Minibinder design against a PadR family regulator

The target was a PadR family transcriptional regulator from Cyanophyceae.

Target sequence: MFNETASSVNKVEHSSHFASPEEVTTTRKDEKKLKAHQEQVSHRQFAKKDASYEDITISKLEEEILNLLAGKELYGLQIIEAFAESSSGKRTIGVGSLYPTLNRLEEKGLVNSWMKDRPADERGGARRKYFRITQLGLMVMTEAEKFRRKLYEWRPAT

Starting binder sequence: DLDDIFDEAEELLYEQVLGDEDADINYLLDNIADVRDFFDDYIEQHIHDPRERRRAYRRIRRRIRRYRRELRRLYRRRRRRRRRRRR

Predicted starting complex, target first:
Amino acid sequence: MFNETASSVNKVEHSSHFASPEEVTTTRKDEKKLKAHQEQVSHRQFAKKDASYEDITISKLEEEILNLLAGKELYGLQIIEAFAESSSGKRTIGVGSLYPTLNRLEEKGLVNSWMKDRPADERGGARRKYFRITQLGLMVMTEAEKFRRKLYEWRPAT
Amino acid sequence: DLDDIFDEAEELLYEQVLGDEDADINYLLDNIADVRDFFDDYIEQHIHDPRERRRAYRRIRRRIRRYRRELRRLYRRRRRRRRRRRR
């Protein structure tokens, strides 16, 4: 089942995403993806001295896309299909929302994009724009996960 | 349905333009190119008959050209308004 991130990055825009370590671990795919991604961030955090990635805010949709792109290189149709399949059709992303969101992620340095050419035997060939998460994107995503965990563990004083 | 998907994309793109009069037209044009490439992928993956495929490509290209022209007209109108205000 698809994970949602509520207030995980301290966003003021869209923080309706909820997530806890237990809820993330309820699906094998999400558990495997989360574990691999956490291990990557641990290695990189020790290599960075004074990163300000903790101040980068991302929307709920941005975080979800970063999670999907962790360890994968995908093009737009695959991203839309992944949201639909992971939510049994309940979560759809309109193409008009997807590409502006991917562009914002790229402007923030959290994803990279590049073009792959297609064989040219059909109407000039279909071009595909692929996306991948960057090192900074992994750090920002992991900070969002840590925040969700801190919220889950938080208890009122006294 | 292609037309429904395009209608949704077009509406969202128009909302971006109308909500921000200072929007960079080059950013908006780049979004249109990404939408075109998305539909190319969609057509290749979901329409298998060559005649239907060719028809779908032409339809999408026609809609994109119309939208691009409308976007450029809006941008020129905004530039003319700014020039008159400075006098």
């Amino acid at each position: 089942m698809f994970n949602e991130t509520a207030s995980s990055v301290n966003k003021v825009e869209h923080s309706s995403h909820f997530a806890s370590p237990e809820e993330v671990t309820t699906t094998r795919k999400d558990e495997k993806k989360l574990k691999a991604h956490q291990e990557q961030v641990s290695h990189r955090q020790f290599a960075k001295k004074d990163a300000s990635y903790e101040d980068i805010t991302i929307s709920k949709l941005e975080e979800e896309i970063l999670n999907l792109l962790a360890g994968k290189e995908l093009y737009g149709l695959q991203i839309i299909e992944a949201f639909a399949e992971s939510s049994s059709g309940k979560r759809t992303i309109g193409v008009g929302s997807l590409y502006p969101t991917l562009n914002r992620l790229e402007e923030k340095g959290l994803v990279n994009s590049w073009m792959k050419d297609r064989p040219a035997d059909e109407r000039g060939g279909a071009r595909r724009k692929y996306f991948r998460i960057t090192q900074l994107g992994l750090m920002v995503m992991t900070e969002a996960e840590k925040f969700r965990r801190k919220l889950y563990e938080w208890r009122p004083a006294t | 349905d292609l037309d429904d998907i395009f209608d949704e994309a077009e509406e969202l793109l128009y909302e971006q333009v109308l909500g921000d009069e200072d929007a960079d037209i080059n950013y908006l044009l780049d979004n249109i190119a990404d939408v075109r490439d998305f539909f190319d992928d969609y057509i290749e993956q979901h329409i298998h008959d060559p005649r239907e495929r060719r028809r779908a490509y032409r339809r999408i290209r026609r809609r994109i050209r119309r939208y691009r022209r409308e976007l450029r007209r809006l941008y020129r109108r905004r530039r003319r308004r700014r020039r008159r205000r400075r006098r």

All structures and outcomes here are computed predictions of the interface, and none has been checked by experiment.

Trial 1 made the replacement E8Q in the binder's first helix, where E8 grazed target G94. The variant underperformed the baseline, the starting design, in silico. It could not be placed on the target with confidence. Glutamine keeps the size of glutamate without its charge, so the charge may have mattered, although so faint a contact explained little.

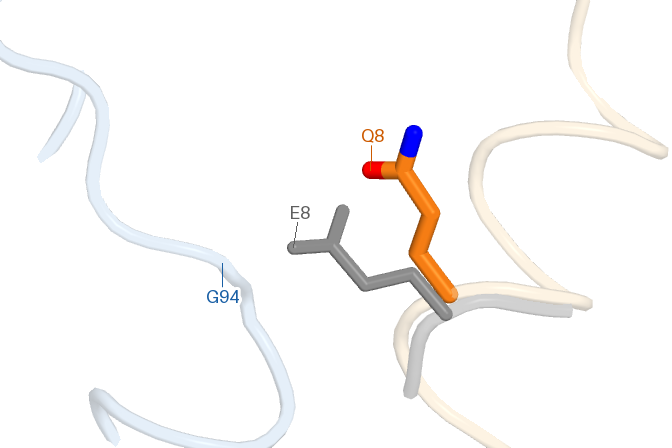
E8Q near target G94, with the variant laid onto the earlier pose, the old side chain in gray, the new one in orange and target residues in blue. Each close-up shows one of several predicted models, with close polar atoms joined by dashes; the text counts only contacts that most of the models share.

Trial 2 tried E8T at the same spot beside target G94. This replacement was predicted to be damaging, and no reliable binding arrangement emerged. Threonine is shorter than glutamine and less suited to a helix, but both remove the negative charge, which is the simplest explanation to fit the two results.

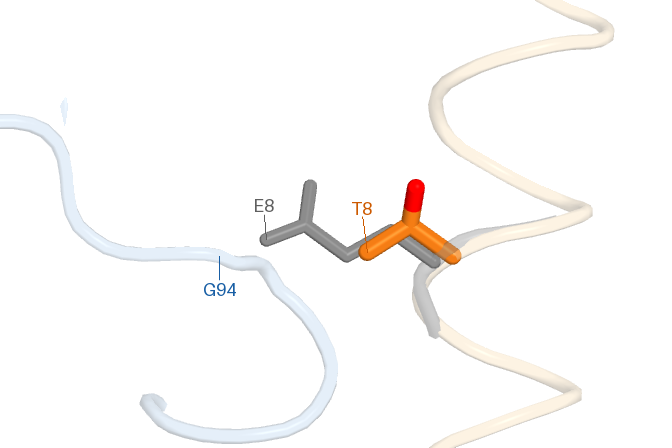
E8T near target G94, with the variant laid onto the earlier pose.

Trial 3 introduced E44P in the binder's second helix, where E44 lay close to the like charge of target E122. In silico it underperformed, leaving the binder's position uncertain. Proline lacks the backbone NH that a helix uses for hydrogen bonding, and the resulting distortion probably outweighed any relief from repulsion.

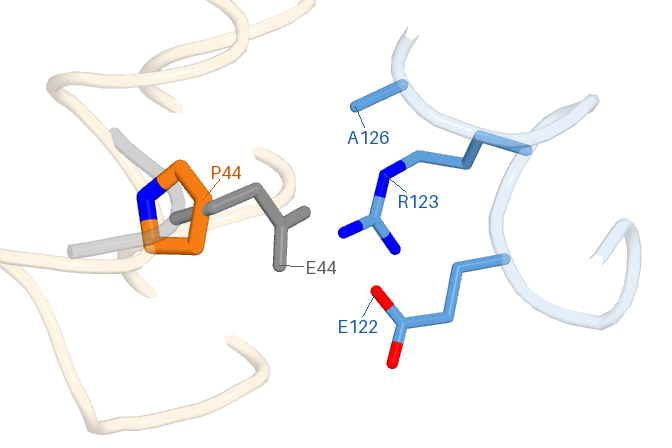
E44P with target E122, R123 and A126, the variant laid onto the earlier pose.

Trial 4 tested F38N. The ring of F38, in the binder's second helix, sat against target G76, L77, I80, V95 and Y99. The prediction was that the replacement was damaging, and it gave no dependable pose. A small polar amide would probably leave this largely hydrophobic pocket underfilled.

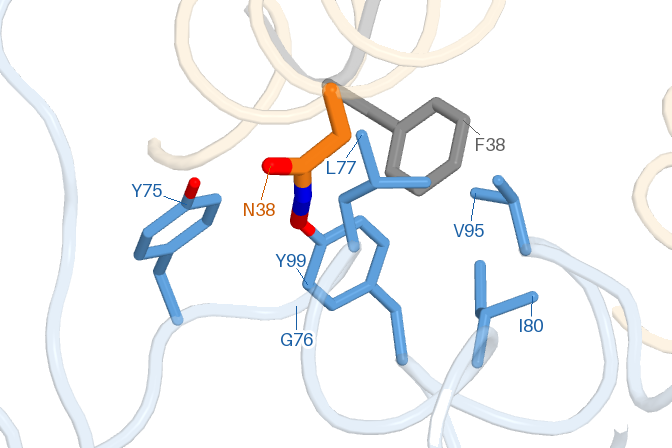
F38N among target Y75, G76, L77, I80, V95 and Y99.

Trial 5 moved one residue along the binder to F39H, where F39 only brushed target V95. The variant underperformed in silico and did not settle convincingly on the target. The interface contacts did not account for this. F39 may have helped hold the binder's own helices together, a job for which the more polar histidine is less suited.

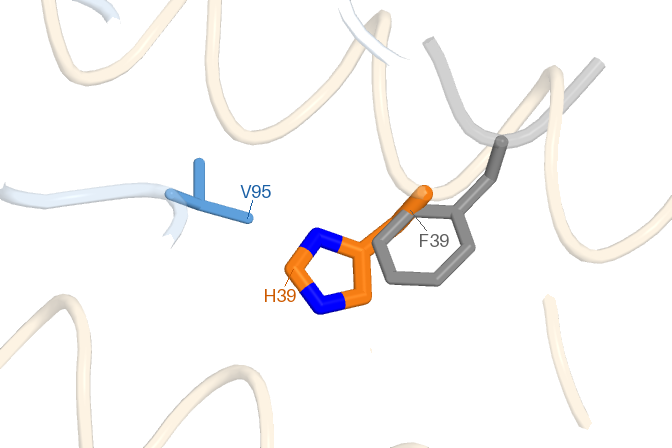
F39H beside target V95.

Trial 6 combined Y27D, Q45Y and Y57R. In the binder's second helix, Y27 rested on target N103, while Q45 hydrogen-bonded to target Y75 and touched target L77. Y57, in the third helix, lay against target R123. Together the replacements were predicted to be damaging, with no trustworthy complex. Lost aromatic packing, a lost hydrogen bond or a new positive charge near target R123 could each have contributed.

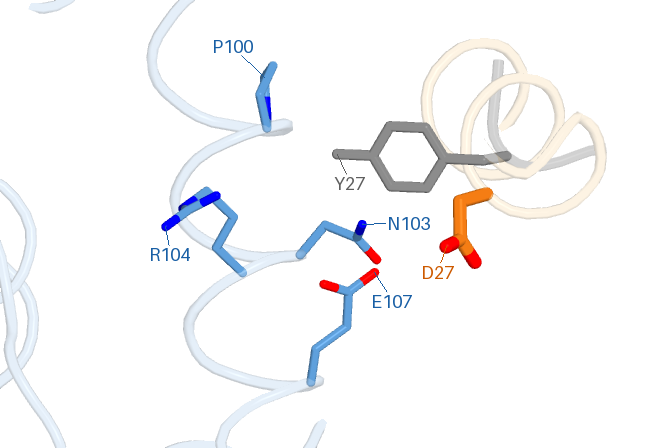
Y27D with target P100, N103, R104 and E107.

Trial 7 grouped E8Q, E44M and R53F. Binder E8 skimmed target G94, binder E44 was near target E122, and R53 in the binder's third helix had no consistent target contact. This set underperformed the baseline in silico, and its placement was unresolved. Since E8Q had been unfavorable alone, the result said little about the other two replacements.

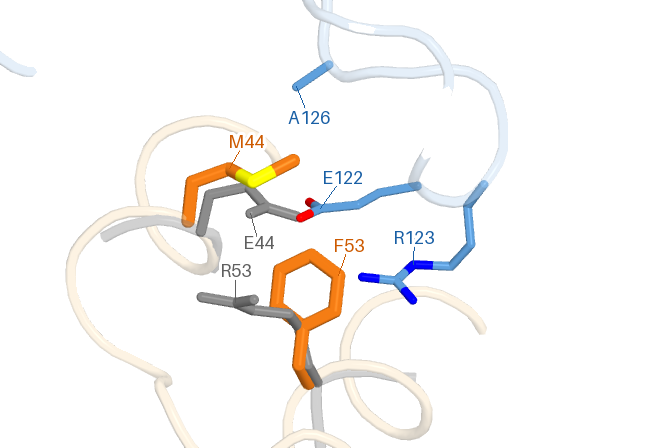
E44M and R53F with target E122, R123 and A126, the variant laid onto the earlier pose.

Trial 8 made V35N, D37L and F38I, all in the binder's second helix. V35 touched target V95, D37 formed a salt bridge with target R127, and F38 occupied the pocket between target L77 and Y99. The combination was predicted to be damaging and yielded no credible pose. It changed hydrophobic packing and removed a charge pair at once, so no single cause could be identified.

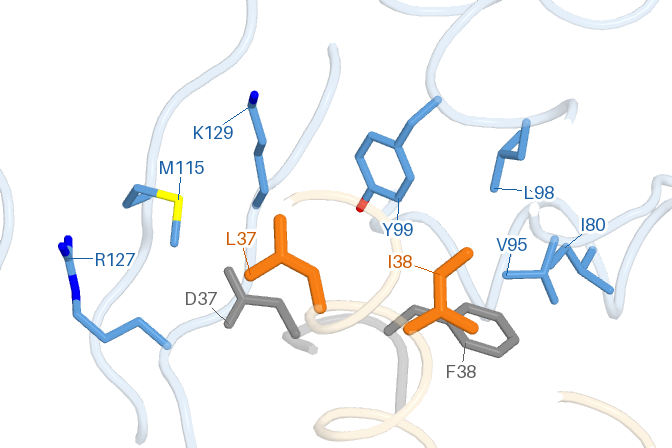
F38I and D37L with target I80, V95, Y99, R127 and K129.

Trial 9 brought together Q16T, N31I and D37N. Q16, in the binder's first helix, lay on target P100. In the second helix, N31 hydrogen-bonded to target N103 and D37 paired with target R127. The variant outperformed the starting design in silico and became the baseline, with all three replacements carried forward.

The binder shifted, and T16 had no lasting target contact. I31 packed against target Y99, P100 and N103, while N37 hydrogen-bonded to target R118 and the backbone of target R127. Binder D34 gained packing on target K129, and binder R36 no longer lay near the like charge of target R127. Isoleucine plausibly suited the tyrosine and proline rings better than an amide did, but the gain could only be assigned to the group.

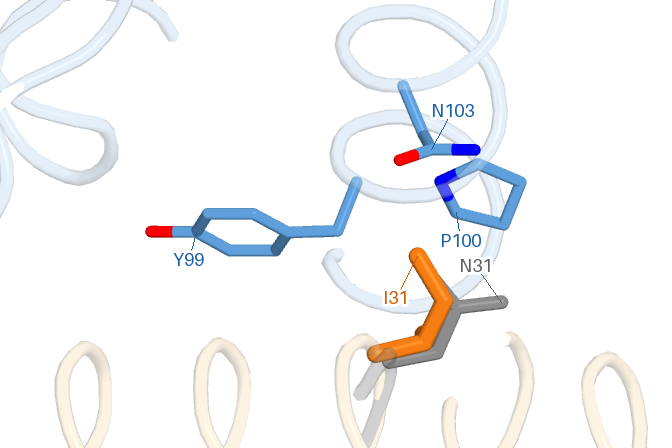
N31I against target Y99, P100 and N103.

Trial 10 applied L13M, D34E and N37E. L13, in the binder's first helix, lightly touched target G96 and P100. Binder D34 packed on target Y99 and K129 and formed a salt bridge with the latter, and binder N37 held its hydrogen bonds to target R118 and R127. The variant underperformed by a wide margin in silico, with no well-defined pose. The longer glutamates may have overshot their partners, though the methionine could also have been responsible.

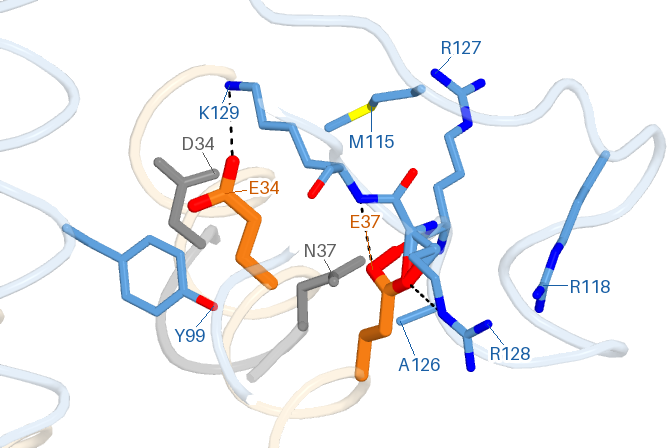
N37E and D34E with target Y99, R118, R127, R128 and K129.

Trial 11 tested Y42Q in the binder's second helix, where Y42 made only glancing contact with target L77. It was predicted to be severely damaging, and the binder could no longer be positioned reliably. That contact seemed too slight to explain the loss. The ring may have supported the binder's fold or sheltered the nearby hydrophobic patch.

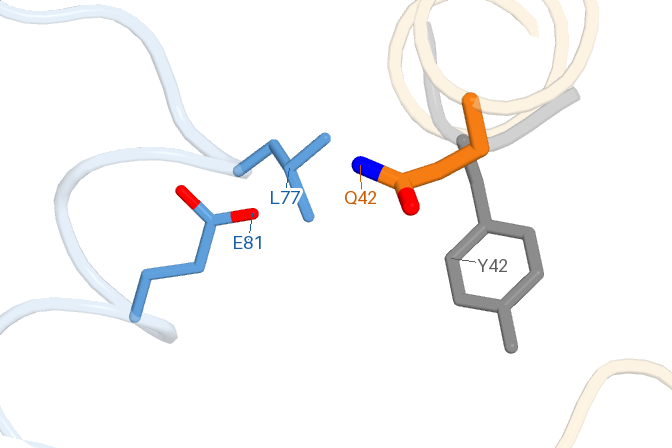
Y42Q near target L77 and E81, with the variant laid onto the earlier pose.

Trial 12 made D34I, at the binder aspartate that lay against target Y99 and paired with target K129. In silico, the variant fell far below the baseline and had no convincing pose. Isoleucine cannot form a salt bridge, so the lysine probably lost a partner that nonpolar packing could not replace.

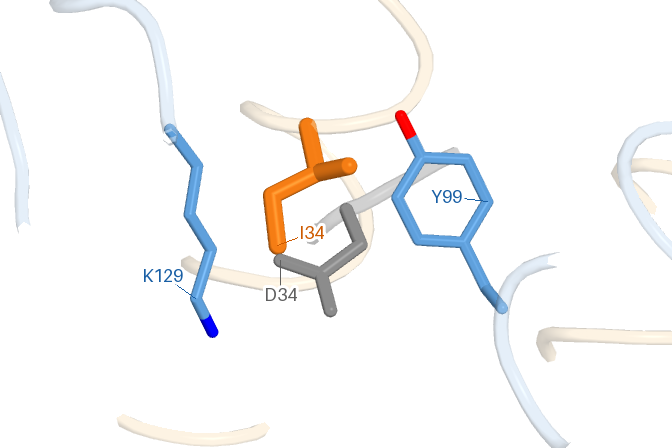
D34I beside target Y99 and K129.

Trial 13 tried F38I alone. In this baseline, binder F38 was nestled among target L77, I80, V95 and Y99. The replacement was predicted to be highly damaging, and no dependable complex was modelled. Taken with F38N, this suggested that hydrophobicity was not enough, and that the pocket also needed the reach and flat shape of the ring.

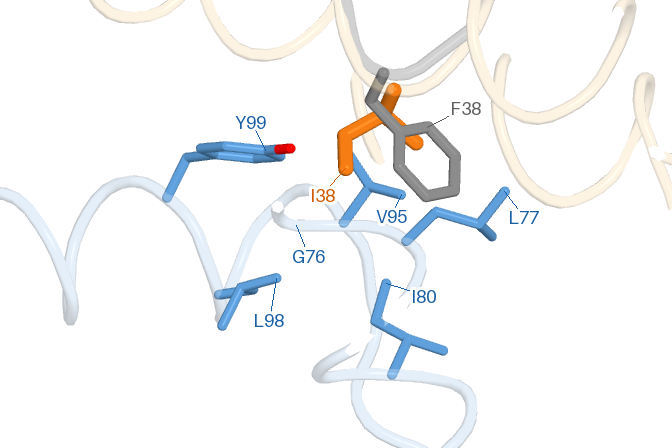
F38I with target G76, L77, I80, V95, L98 and Y99, the variant laid onto the earlier pose.

Trial 14 introduced N37Q, where binder N37 hydrogen-bonded to target R118 and the backbone of target R127. The variant underperformed in silico. Q37 kept the backbone bond and packed on target R128, but lost the bond to R118. The pose moved, giving binder E44 a salt bridge with target R118 and taking binder I31 off target Y99. The extra methylene probably changed the spacing from this arginine-rich stretch, at a cost the new salt bridge did not repay.

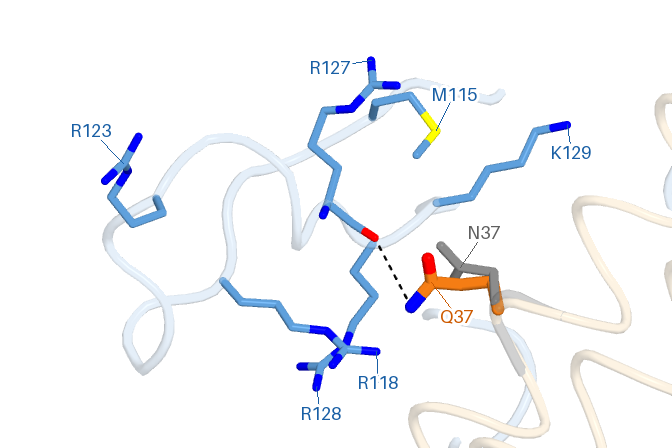
N37Q with target M115, R118, R123, R127, R128 and K129.

Trial 15 made A9T in the binder's first helix, where A9 rested against target V95. The replacement was predicted to be advantageous and joined the baseline. T9 still packed on V95, and a shift of the binder moved the hydrogen bond of its Q45 from target Y75 to target E81. The larger, branched side chain may have fitted the valine more snugly, although the benefit could also have come from the repositioning.

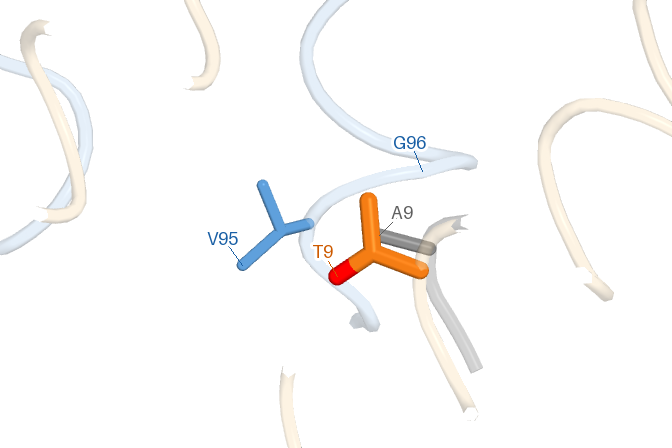
A9T beside target V95 and G96.

Trial 16 tested F38Y, adding a hydroxyl to the binder ring that contacted target G76, L77, I80, V95 and Y99. It underperformed sharply in silico. Y38 lost G76 but kept the other partners. As the binder moved, its I5 reached target V95, while its T9 left that valine and its L13 left target G96. Binder R61 also drew away from the like charge of target R123. The pocket probably had no room or partner for the hydroxyl, and the resulting displacement disturbed the first helix.

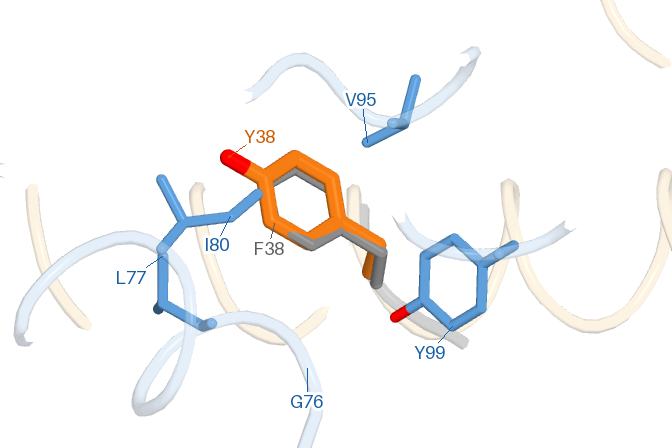
F38Y among target G76, L77, I80, V95 and Y99.

Trial 17 tried L12M in the binder's first helix, where L12 lay across target G94 and G96. The replacement was predicted to be damaging. M12 kept G96 but traded G94 for target P100. In the altered pose, binder Q45 regained its bond to target Y75. However, binder T9 lost target V95, binder L13 lost target G96, and binder N37 lost a backbone hydrogen bond with target R118. Methionine apparently drew the helix out of position without adding a specific interaction.

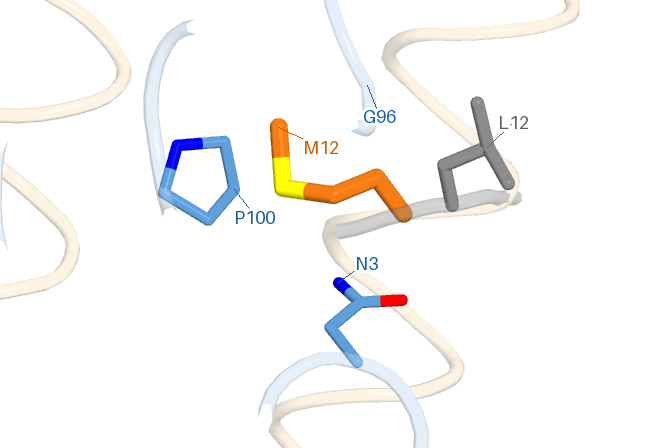
L12M with target N3, G96 and P100, the old binder laid onto the new pose.

Trial 18 made L12E, at the same binder leucine over target G94 and G96. The variant outperformed the baseline by a large margin in silico and was kept. E12 retained both glycine contacts and added hydrogen bonds to the backbone of target V95 and G96. The pose adjusted, with binder N37 losing its backbone bond with target R118 and binder E44 no longer packing on target E122.

Target V95 and G96 lie at the start of a helix, where backbone NH groups lack their usual partners and the helix dipole favors a negative charge. The carboxylate probably capped this helix end, which neither leucine nor methionine could do.

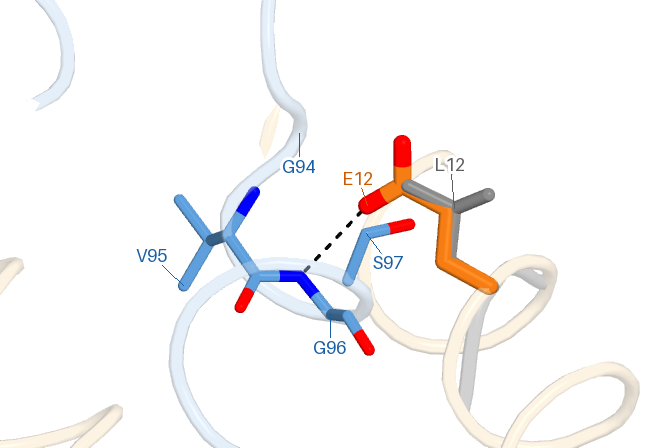
L12E with target G94, V95, G96 and S97, the old binder laid onto the new pose.

The best design overall came from trial 18 and carried A9T, L12E, Q16T, N31I and D37N. It far outperformed the starting design in silico, and its interface was predicted with confidence.

Final binder sequence: DLDDIFDETEEELYETVLGDEDADINYLLDIIADVRNFFDDYIEQHIHDPRERRRAYRRIRRRIRRYRRELRRLYRRRRRRRRRRRR

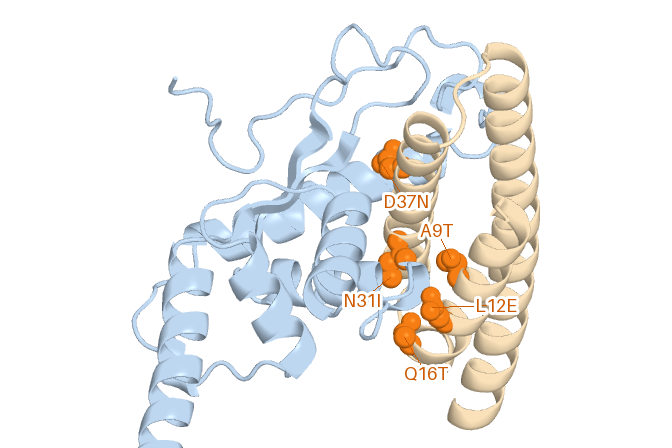
The whole final complex, with the target in pale blue, the binder in pale orange and the side chains that differ from the start as orange spheres.

The predictions favored a binder with a hydrophobic anchor and precisely placed polar groups around it. The anchor was phenylalanine at binder position 38, in the pocket of target G76, L77, I80, V95 and Y99. Glutamate was preferred at binder position 12, facing the exposed backbone of target V95 and G96, and threonine at position 9, against that same valine. In the final model, binder V35 also touched target V95, and binder L13, T16, V17 and I31 covered target P100. T16 additionally hydrogen-bonded to the backbone of target G96, though neither it nor I31 was tested alone.

The target's basic residues were met by short acidic side chains, with binder D34 pairing with target K129 and binder D41 with target R118 and R128. At the edges, binder Y27 rested on target N103 and binder Q45 hydrogen-bonded to target E81. Asparagine was favored over glutamine at binder position 37, although it had no steady contact in the final model.

The predictions argued against a smaller, branched or hydroxylated side chain at binder position 38, isoleucine at 34, methionine at 12 and proline within the helix at 44. They also favored keeping binder E8, F39 and Y42, where a faint target contact did not mean that the residue could be freely replaced.